The binder covers a mostly helical face of a STAS domain-containing protein from Endozoicomonas, where nonpolar side chains lie among polar and positively charged ones. All structures and outcomes here are computed, with nothing measured in a laboratory.

The target sequence is: MDYSTYQSNDCHVVELHDDFDSGTVNDIKGYFEGLIEDGAGDVLIDMSEMGEIDSSGVGALVFLYKRLRMNSRNLGLLGVNGQADELLTMLRISQAIKQYESIEEYLGKH

The starting minibinder, with three helices in 77 residues, is: GFSEKDKKELKRLIKEHMEAPEEKAEEMSEEELEEYMDEIQEKILDLIYKYFGESDAESIKAEEKPLDEVIEELESQ

Computed backbone of the complex, before any changes:
Amino acid sequence: MDYSTYQSNDCHVVELHDDFDSGTVNDIKGYFEGLIEDGAGDVLIDMSEMGEIDSSGVGALVFLYKRLRMNSRNLGLLGVNGQADELLTMLRISQAIKQYESIEEYLGKH
Amino acid sequence: GFSEKDKKELKRLIKEHMEAPEEKAEEMSEEELEEYMDEIQEKILDLIYKYFGESDAESIKAEEKPLDEVIEELESQ
Repeated sequence: MDYSTYQSNDCHVVELHDDFDSGTVNDIKGYFEGLIEDGAGDVLIDMSEMGEIDSSGVGALVFLYKRLRMNSRNLGLLGVNGQADELLTMLRISQAIKQYESIEEYLGKH
Repeated sequence: GFSEKDKKELKRLIKEHMEAPEEKAEEMSEEELEEYMDEIQEKILDLIYKYFGESDAESIKAEEKPLDEVIEELESQ
């Protein structure tokens, strides 16, 4: 799976560049586990350049969300597209895993 | 795994979360409704997490079908 990472302030940013589905999610789940074990900082998933997401991708987001919450860390989503927004809304999780227009908006609220 | 009981509960919770704003508005304050909606949403997240949280990366593909079935049923409504 193609993705990029960087830090801004104490926030970890993961930019997705590929489909986020059953064919790709296993490649990044290990990296997510590493972020969790790091034990510090919020995480933002930038979906603006992402392809399509399926139930496996949603599951990976929920996995990350719940694990971060165990250490009082936040997960936010940037640049959610229409297909991804439809799926997250259908599953009724958009209010818990919050969406932001930009990292600046996220940092301004946290 | 994600049992038939878990699939039924997930569908029930999603429907409740979708319908509660219209069905509960007369019974609850805005604050009470927000708490109710948050509680339902956390239960939804717990079920999805159960599906993924006990799986390693290689076993996720074997477990994805139950959530896909829930999604397909919701789309057909």

Each round makes replacements in the binder's parent sequence, the best design so far, and is judged against it.

What follows from D to A at position 56 and E to G at position 64?

Prediction: Affinity is essentially unchanged, and the parent sequence stays. D56 only grazes target K29, and alanine makes no lasting contact. G64 removes a negative charge near target D54 and forms a backbone hydrogen bond to target S55, without a net gain for the pair.

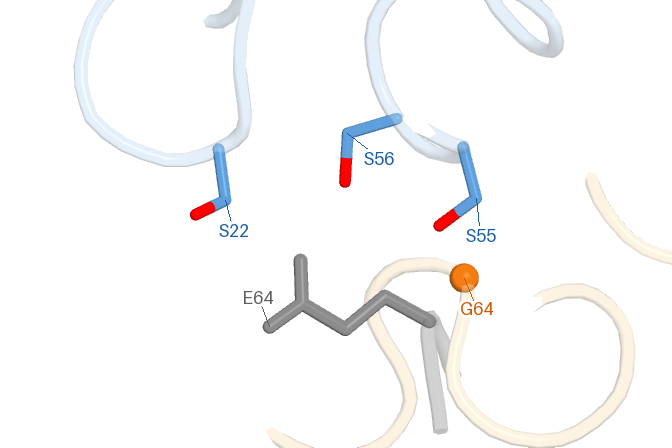
E to G at position 64 near target S22, S55 and S56, with the old side chain gray, the new one orange and target residues blue. The close-ups each come from a single predicted structure, whose polar contacts are dashed; a bond that most other predictions lack is treated as absent in the text.

How about Y to D at position 49 and D to Q at position 56?

Prediction: Affinity rises, and this becomes the parent sequence. Y49 lies against target F63, K66 and R67; aspartate gives up F63, keeps K66 and forms a salt bridge with R67. Q56 reaches target K29 and hydrogen-bonds to N26, while binder Y51 and F52 gain contacts too. Better charge pairing may contribute, but neither replacement is tested alone.

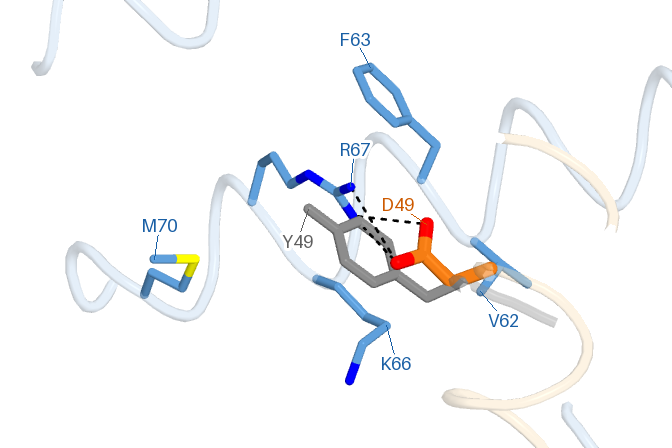
Y to D at position 49, with target F63, K66 and R67.

What comes of M to K at position 18 and F to Y at position 52?

Prediction: The pair is expected to help, and both carry forward. K18 rests against target R92, which methionine hardly reaches. Y52 keeps the ring's contacts with target G59, A60 and F63 but loses V25 and K29 in this model. The contacts do not clearly explain the gain.

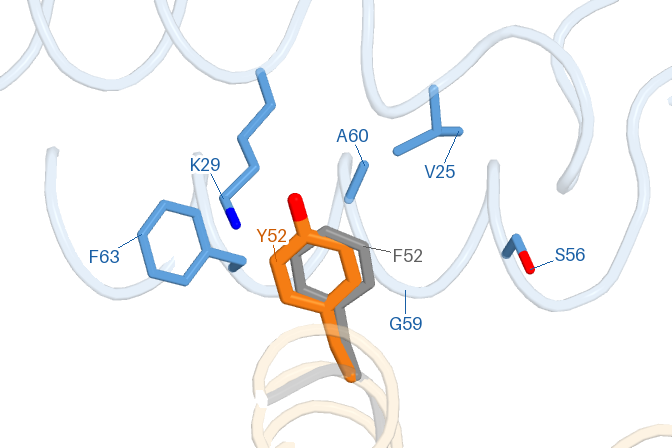
F to Y at position 52, with target V25, G59, A60 and F63.

What happens with Y to W at position 51 and G to I at position 53?

Prediction: Binding improves in the model, giving a new parent sequence. W51 gives up tyrosine's hydrogen bond to target S55 but covers both S55 and S56. I53 meets target F63, where glycine offers no side chain. Together they plausibly bury more surface.

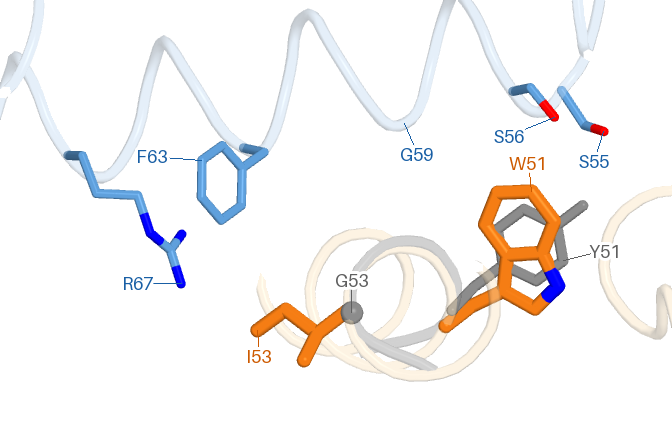
Y to W at position 51 and G to I at position 53, with target S55, S56 and F63.

What about Q to E at position 41 and Y to M at position 52?

Prediction: The variant is far less likely to bind, by the model, and is dropped. It cannot be placed reliably, so its contacts are unknown. In the parent, Q41 hydrogen-bonds to the backbone of target R92, and Y52 spans target V25, G59, A60 and F63. Losing the amide's hydrogen-bond donor or the broad ring could be responsible.

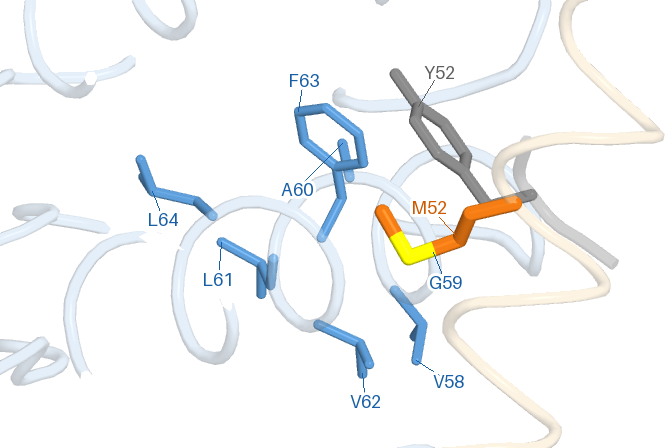
Y to M at position 52, overlaid on the parent's pose, with target G59, A60 and F63.

How do L to W at position 45 and E to N at position 75 fare?

Prediction: Affinity falls sharply, so the parent sequence stays. L45 sits among target V62, Y65, I93 and A96; tryptophan loses I93 and reaches R69 instead. Position 75 touches target M90 either way. The bulky ring may fit this nonpolar patch poorly.

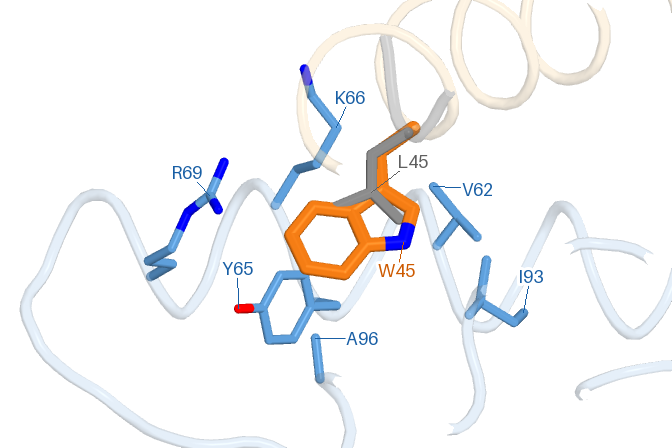
L to W at position 45, with target V62, Y65, R69, I93 and A96.

What is the effect of L to I at position 45 and D to N at position 49?

Prediction: These are expected to hurt and are not kept. I45, branched closer to the backbone, loses target V62 and A96 and picks up K66. Neutral N49 still touches K66 but loses the salt bridge to target R67. Shape or charge could explain the decline, which extra contacts from binder Q41 do not offset.

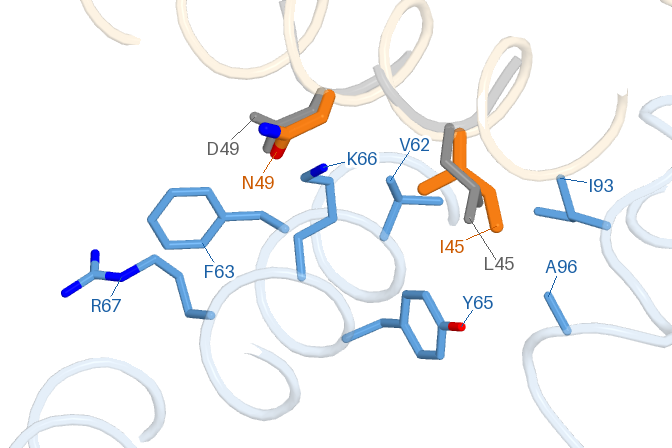
L to I at position 45 and D to N at position 49, with target V62, K66, R67 and A96.

And H to D at position 17 with K to V at position 18?

Prediction: Affinity falls, and the parent sequence stands. D17 exchanges histidine's hydrogen bond to target R92 for a salt bridge, and V18 touches R92 as lysine does. The contacts leave the loss unexplained, but a new charge pair evidently guarantees no gain.

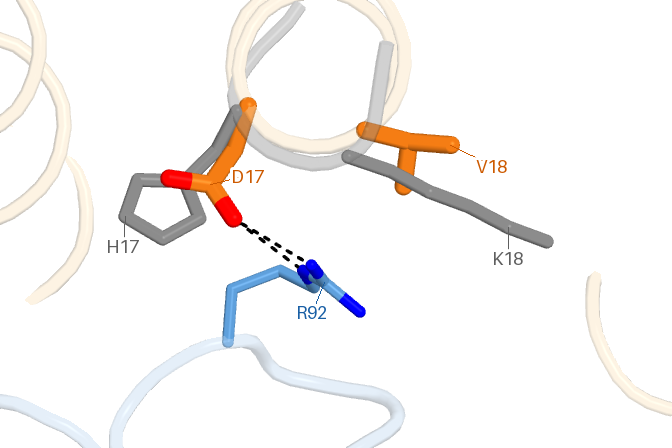
H to D at position 17 and K to V at position 18, with target R92.

What do S to G at position 59 and S to A at position 76 do?

Prediction: Binding stays about level, and neither is adopted. These binder positions, in a loop and the third helix, make no lasting target contact before or after.

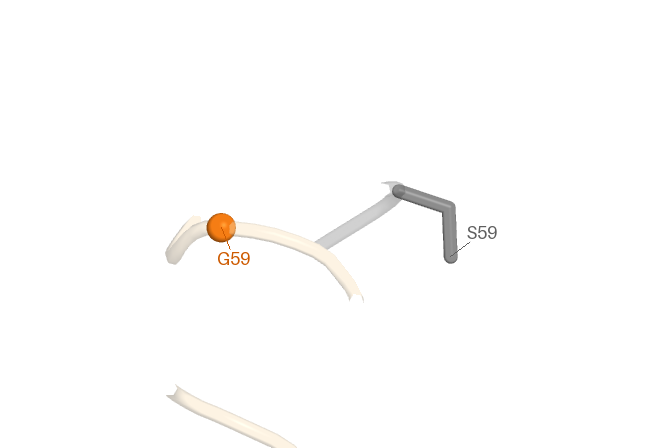
S to G at position 59, with the parent overlaid on the variant's pose and no target residue near enough to draw.

What follows from H to R at position 17 and I to E at position 44?

Prediction: The pair greatly impairs modelled binding and is discarded. R17 still touches target R92 and hydrogen-bonds to the backbone of L91 and R92. E44, however, loses isoleucine's contact with R92 and only brushes L91. Binder I14 also leaves both residues, and binder L45 leaves target I93, suggesting a disturbed nonpolar cluster.

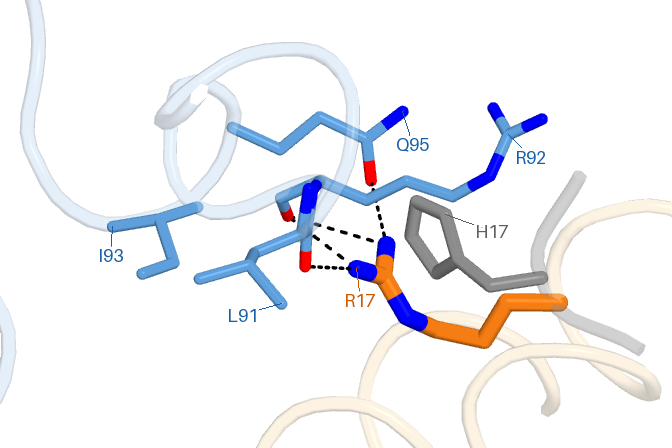
H to R at position 17, with target L91, R92, I93 and Q95.

How about E to P at position 42 and W to F at position 51?

Prediction: Affinity drops steeply, and both are set aside. P42 loses glutamate's salt bridge with target R69, and the smaller F51 no longer covers target S55 and S56. Binder H17 and Q41 lose their hydrogen bonds to target R92. Proline may distort the second helix, though its share of the loss is unknown.

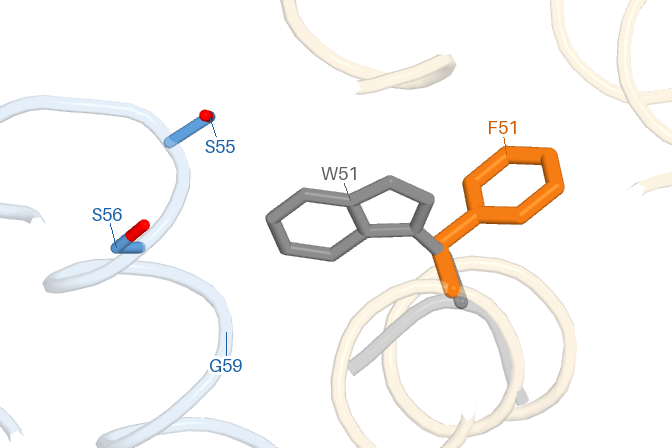
W to F at position 51, with target S55, S56 and G59.

What comes of I to E at position 71 and E to A at position 75?

Prediction: Affinity hardly moves, and the parent sequence remains. I71 touches target S55, L87 and L91, and E75 touches target M90; neither replacement keeps those contacts. This part of the third helix apparently contributes little.

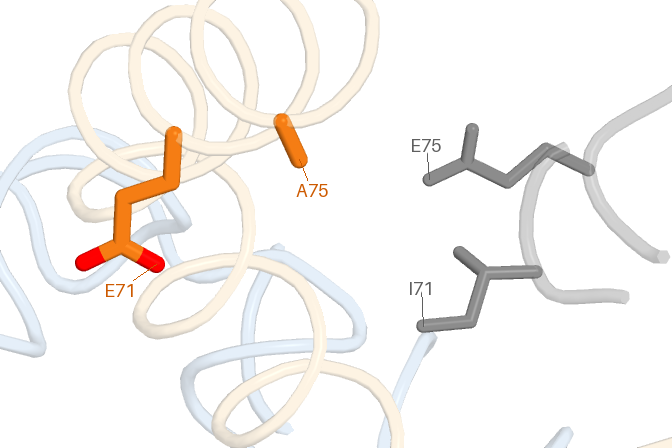
I to E at position 71 and E to A at position 75, with the parent overlaid on the variant's pose and no target residue near enough to draw.

What happens with I to F at position 14 and I to Q at position 44?

Prediction: The model finds this variant less likely to bind, so it is dropped. F14 keeps target L91 but loses R92, and polar Q44 leaves R92 as well. Binder H17 shifts its hydrogen bond from R92 to target Q95. The two isoleucines may suit the arginine's nonpolar stem better.

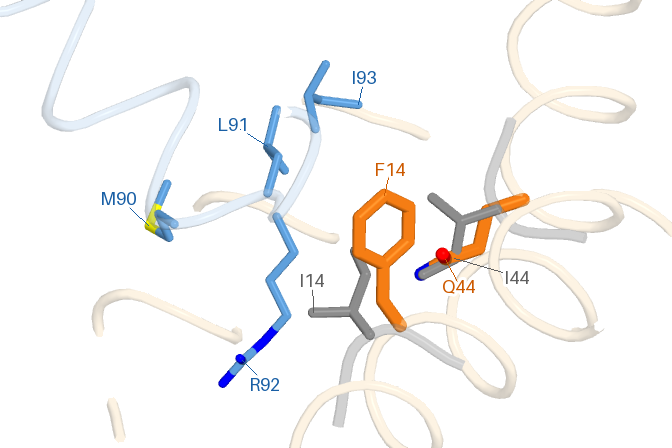
I to F at position 14 and I to Q at position 44, with target L91 and R92.

What about Q to I at position 41 and L to Q at position 45?

Prediction: These are expected to hurt badly and are rejected. No dependable bound arrangement emerges. Isoleucine's side chain cannot reproduce Q41's hydrogen bond to the target backbone, and glutamine puts a polar group where L45 meets target V62, Y65, I93 and A96. Either mismatch could matter.

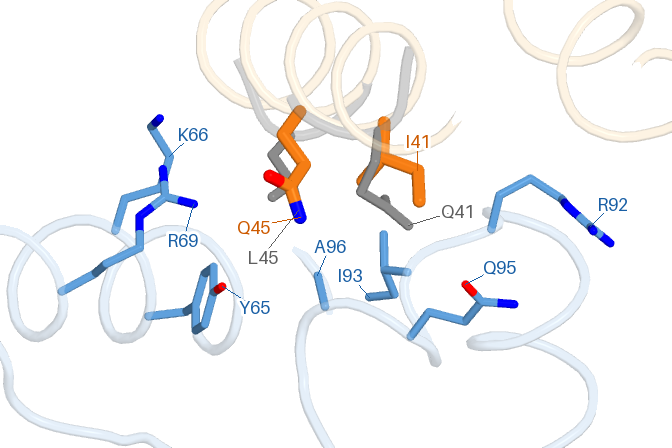
Q to I at position 41 and L to Q at position 45, overlaid on the parent's pose, with target Y65, R92, I93 and A96.

How do H to F at position 17 and L to P at position 67 fare?

Prediction: Binding weakens in the model, and the parent sequence is retained. F17 touches target R92 and Q95 but lacks histidine's hydrogen bond. P67 loses leucine's contact with target S55 and may unsettle the third helix.

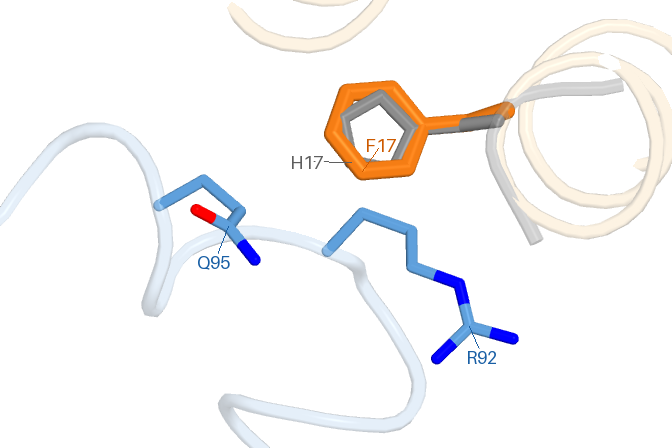
H to F at position 17, with target R92 and Q95.

What do K to E at position 65 and S to A at position 76 do?

Prediction: They make no real difference and are not carried forward. The binder's loop loses K65's hydrogen bond to target S22, apparently a dispensable one, and position 76 stays clear of the target.

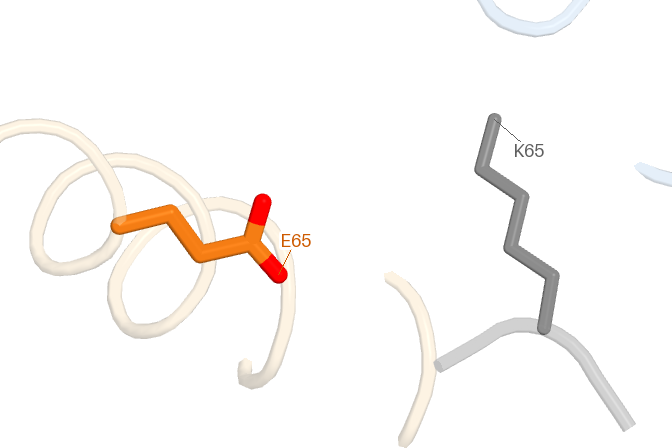
K to E at position 65, with the parent overlaid on the variant's pose and no target residue near enough to draw.

What is the effect of K to D at position 18 and I to M at position 48?

Prediction: The pair impairs modelled binding and is not kept. D18 turns lysine's contact with target R92 into a salt bridge, and M48 extends beyond target V62 to V58, L91 and I93. Yet binder H17 loses its hydrogen bond to R92, and binder L45 loses I93. The new contacts may displace better ones.

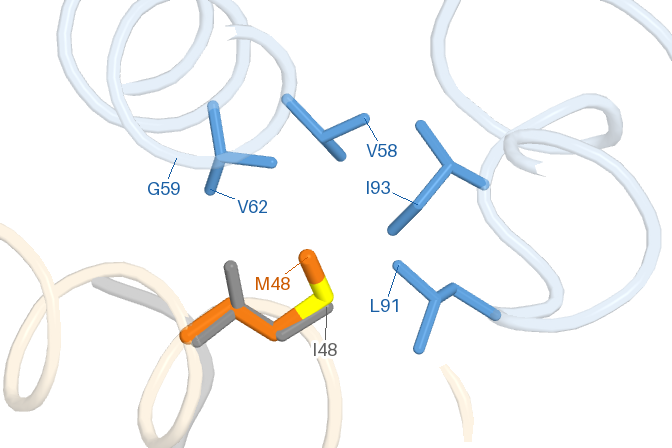
I to M at position 48, with target V58, V62, L91 and I93.

And H to M at position 17 with L to W at position 45?

Prediction: Affinity falls a long way, leaving the parent sequence in place. M17 touches target L91 and R92 without histidine's hydrogen bond. W45 keeps leucine's partners and adds target I97, but binder I14, K18 and Q41 lose their links to R92. Tryptophan's bulk may again upset the fit.

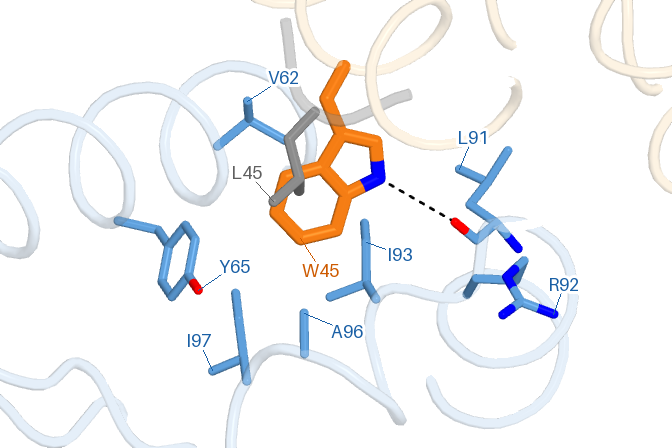
L to W at position 45, with target V62, Y65, I93, A96 and I97.

The best design overall comes from round four and is predicted to bind far better than the start, with a confidently modelled interface. It carries K18, D49, W51, Y52, I53 and Q56.

Its sequence is: GFSEKDKKELKRLIKEHKEAPEEKAEEMSEEELEEYMDEIQEKILDLIDKWYIESQAESIKAEEKPLDEVIEELESQ

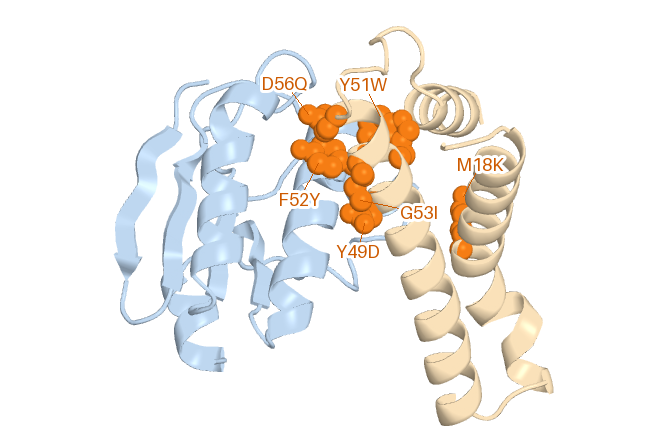
The whole final complex, with the target pale blue, the binder pale orange and side chains that differ from the start as orange spheres.

Because replacements come in pairs, preferences at single positions are inferences. The predictions favor an interface carried by the binder's second helix: L45 and I48 against the nonpolar patch around target V62, tryptophan at 51 over target S55 and S56, and aromatic Y52 with nonpolar I53 by target F63. Acidic residues at binder positions 42, 46 and 49 pair with target R69, K66 and R67, and polar Q56 reaches target K29. Around target R92, the predictions favor nonpolar I14 and I44, hydrogen bonds from H17 and Q41, and the long side chain of K18.

Binder positions 59, 65, 71, 75 and 76 appear tolerant. The predictions argue against bulkier, differently branched or polar residues at 45, polar ones at 44, proline in the contacting helices, and giving up the existing fit around target R92 for a new salt bridge.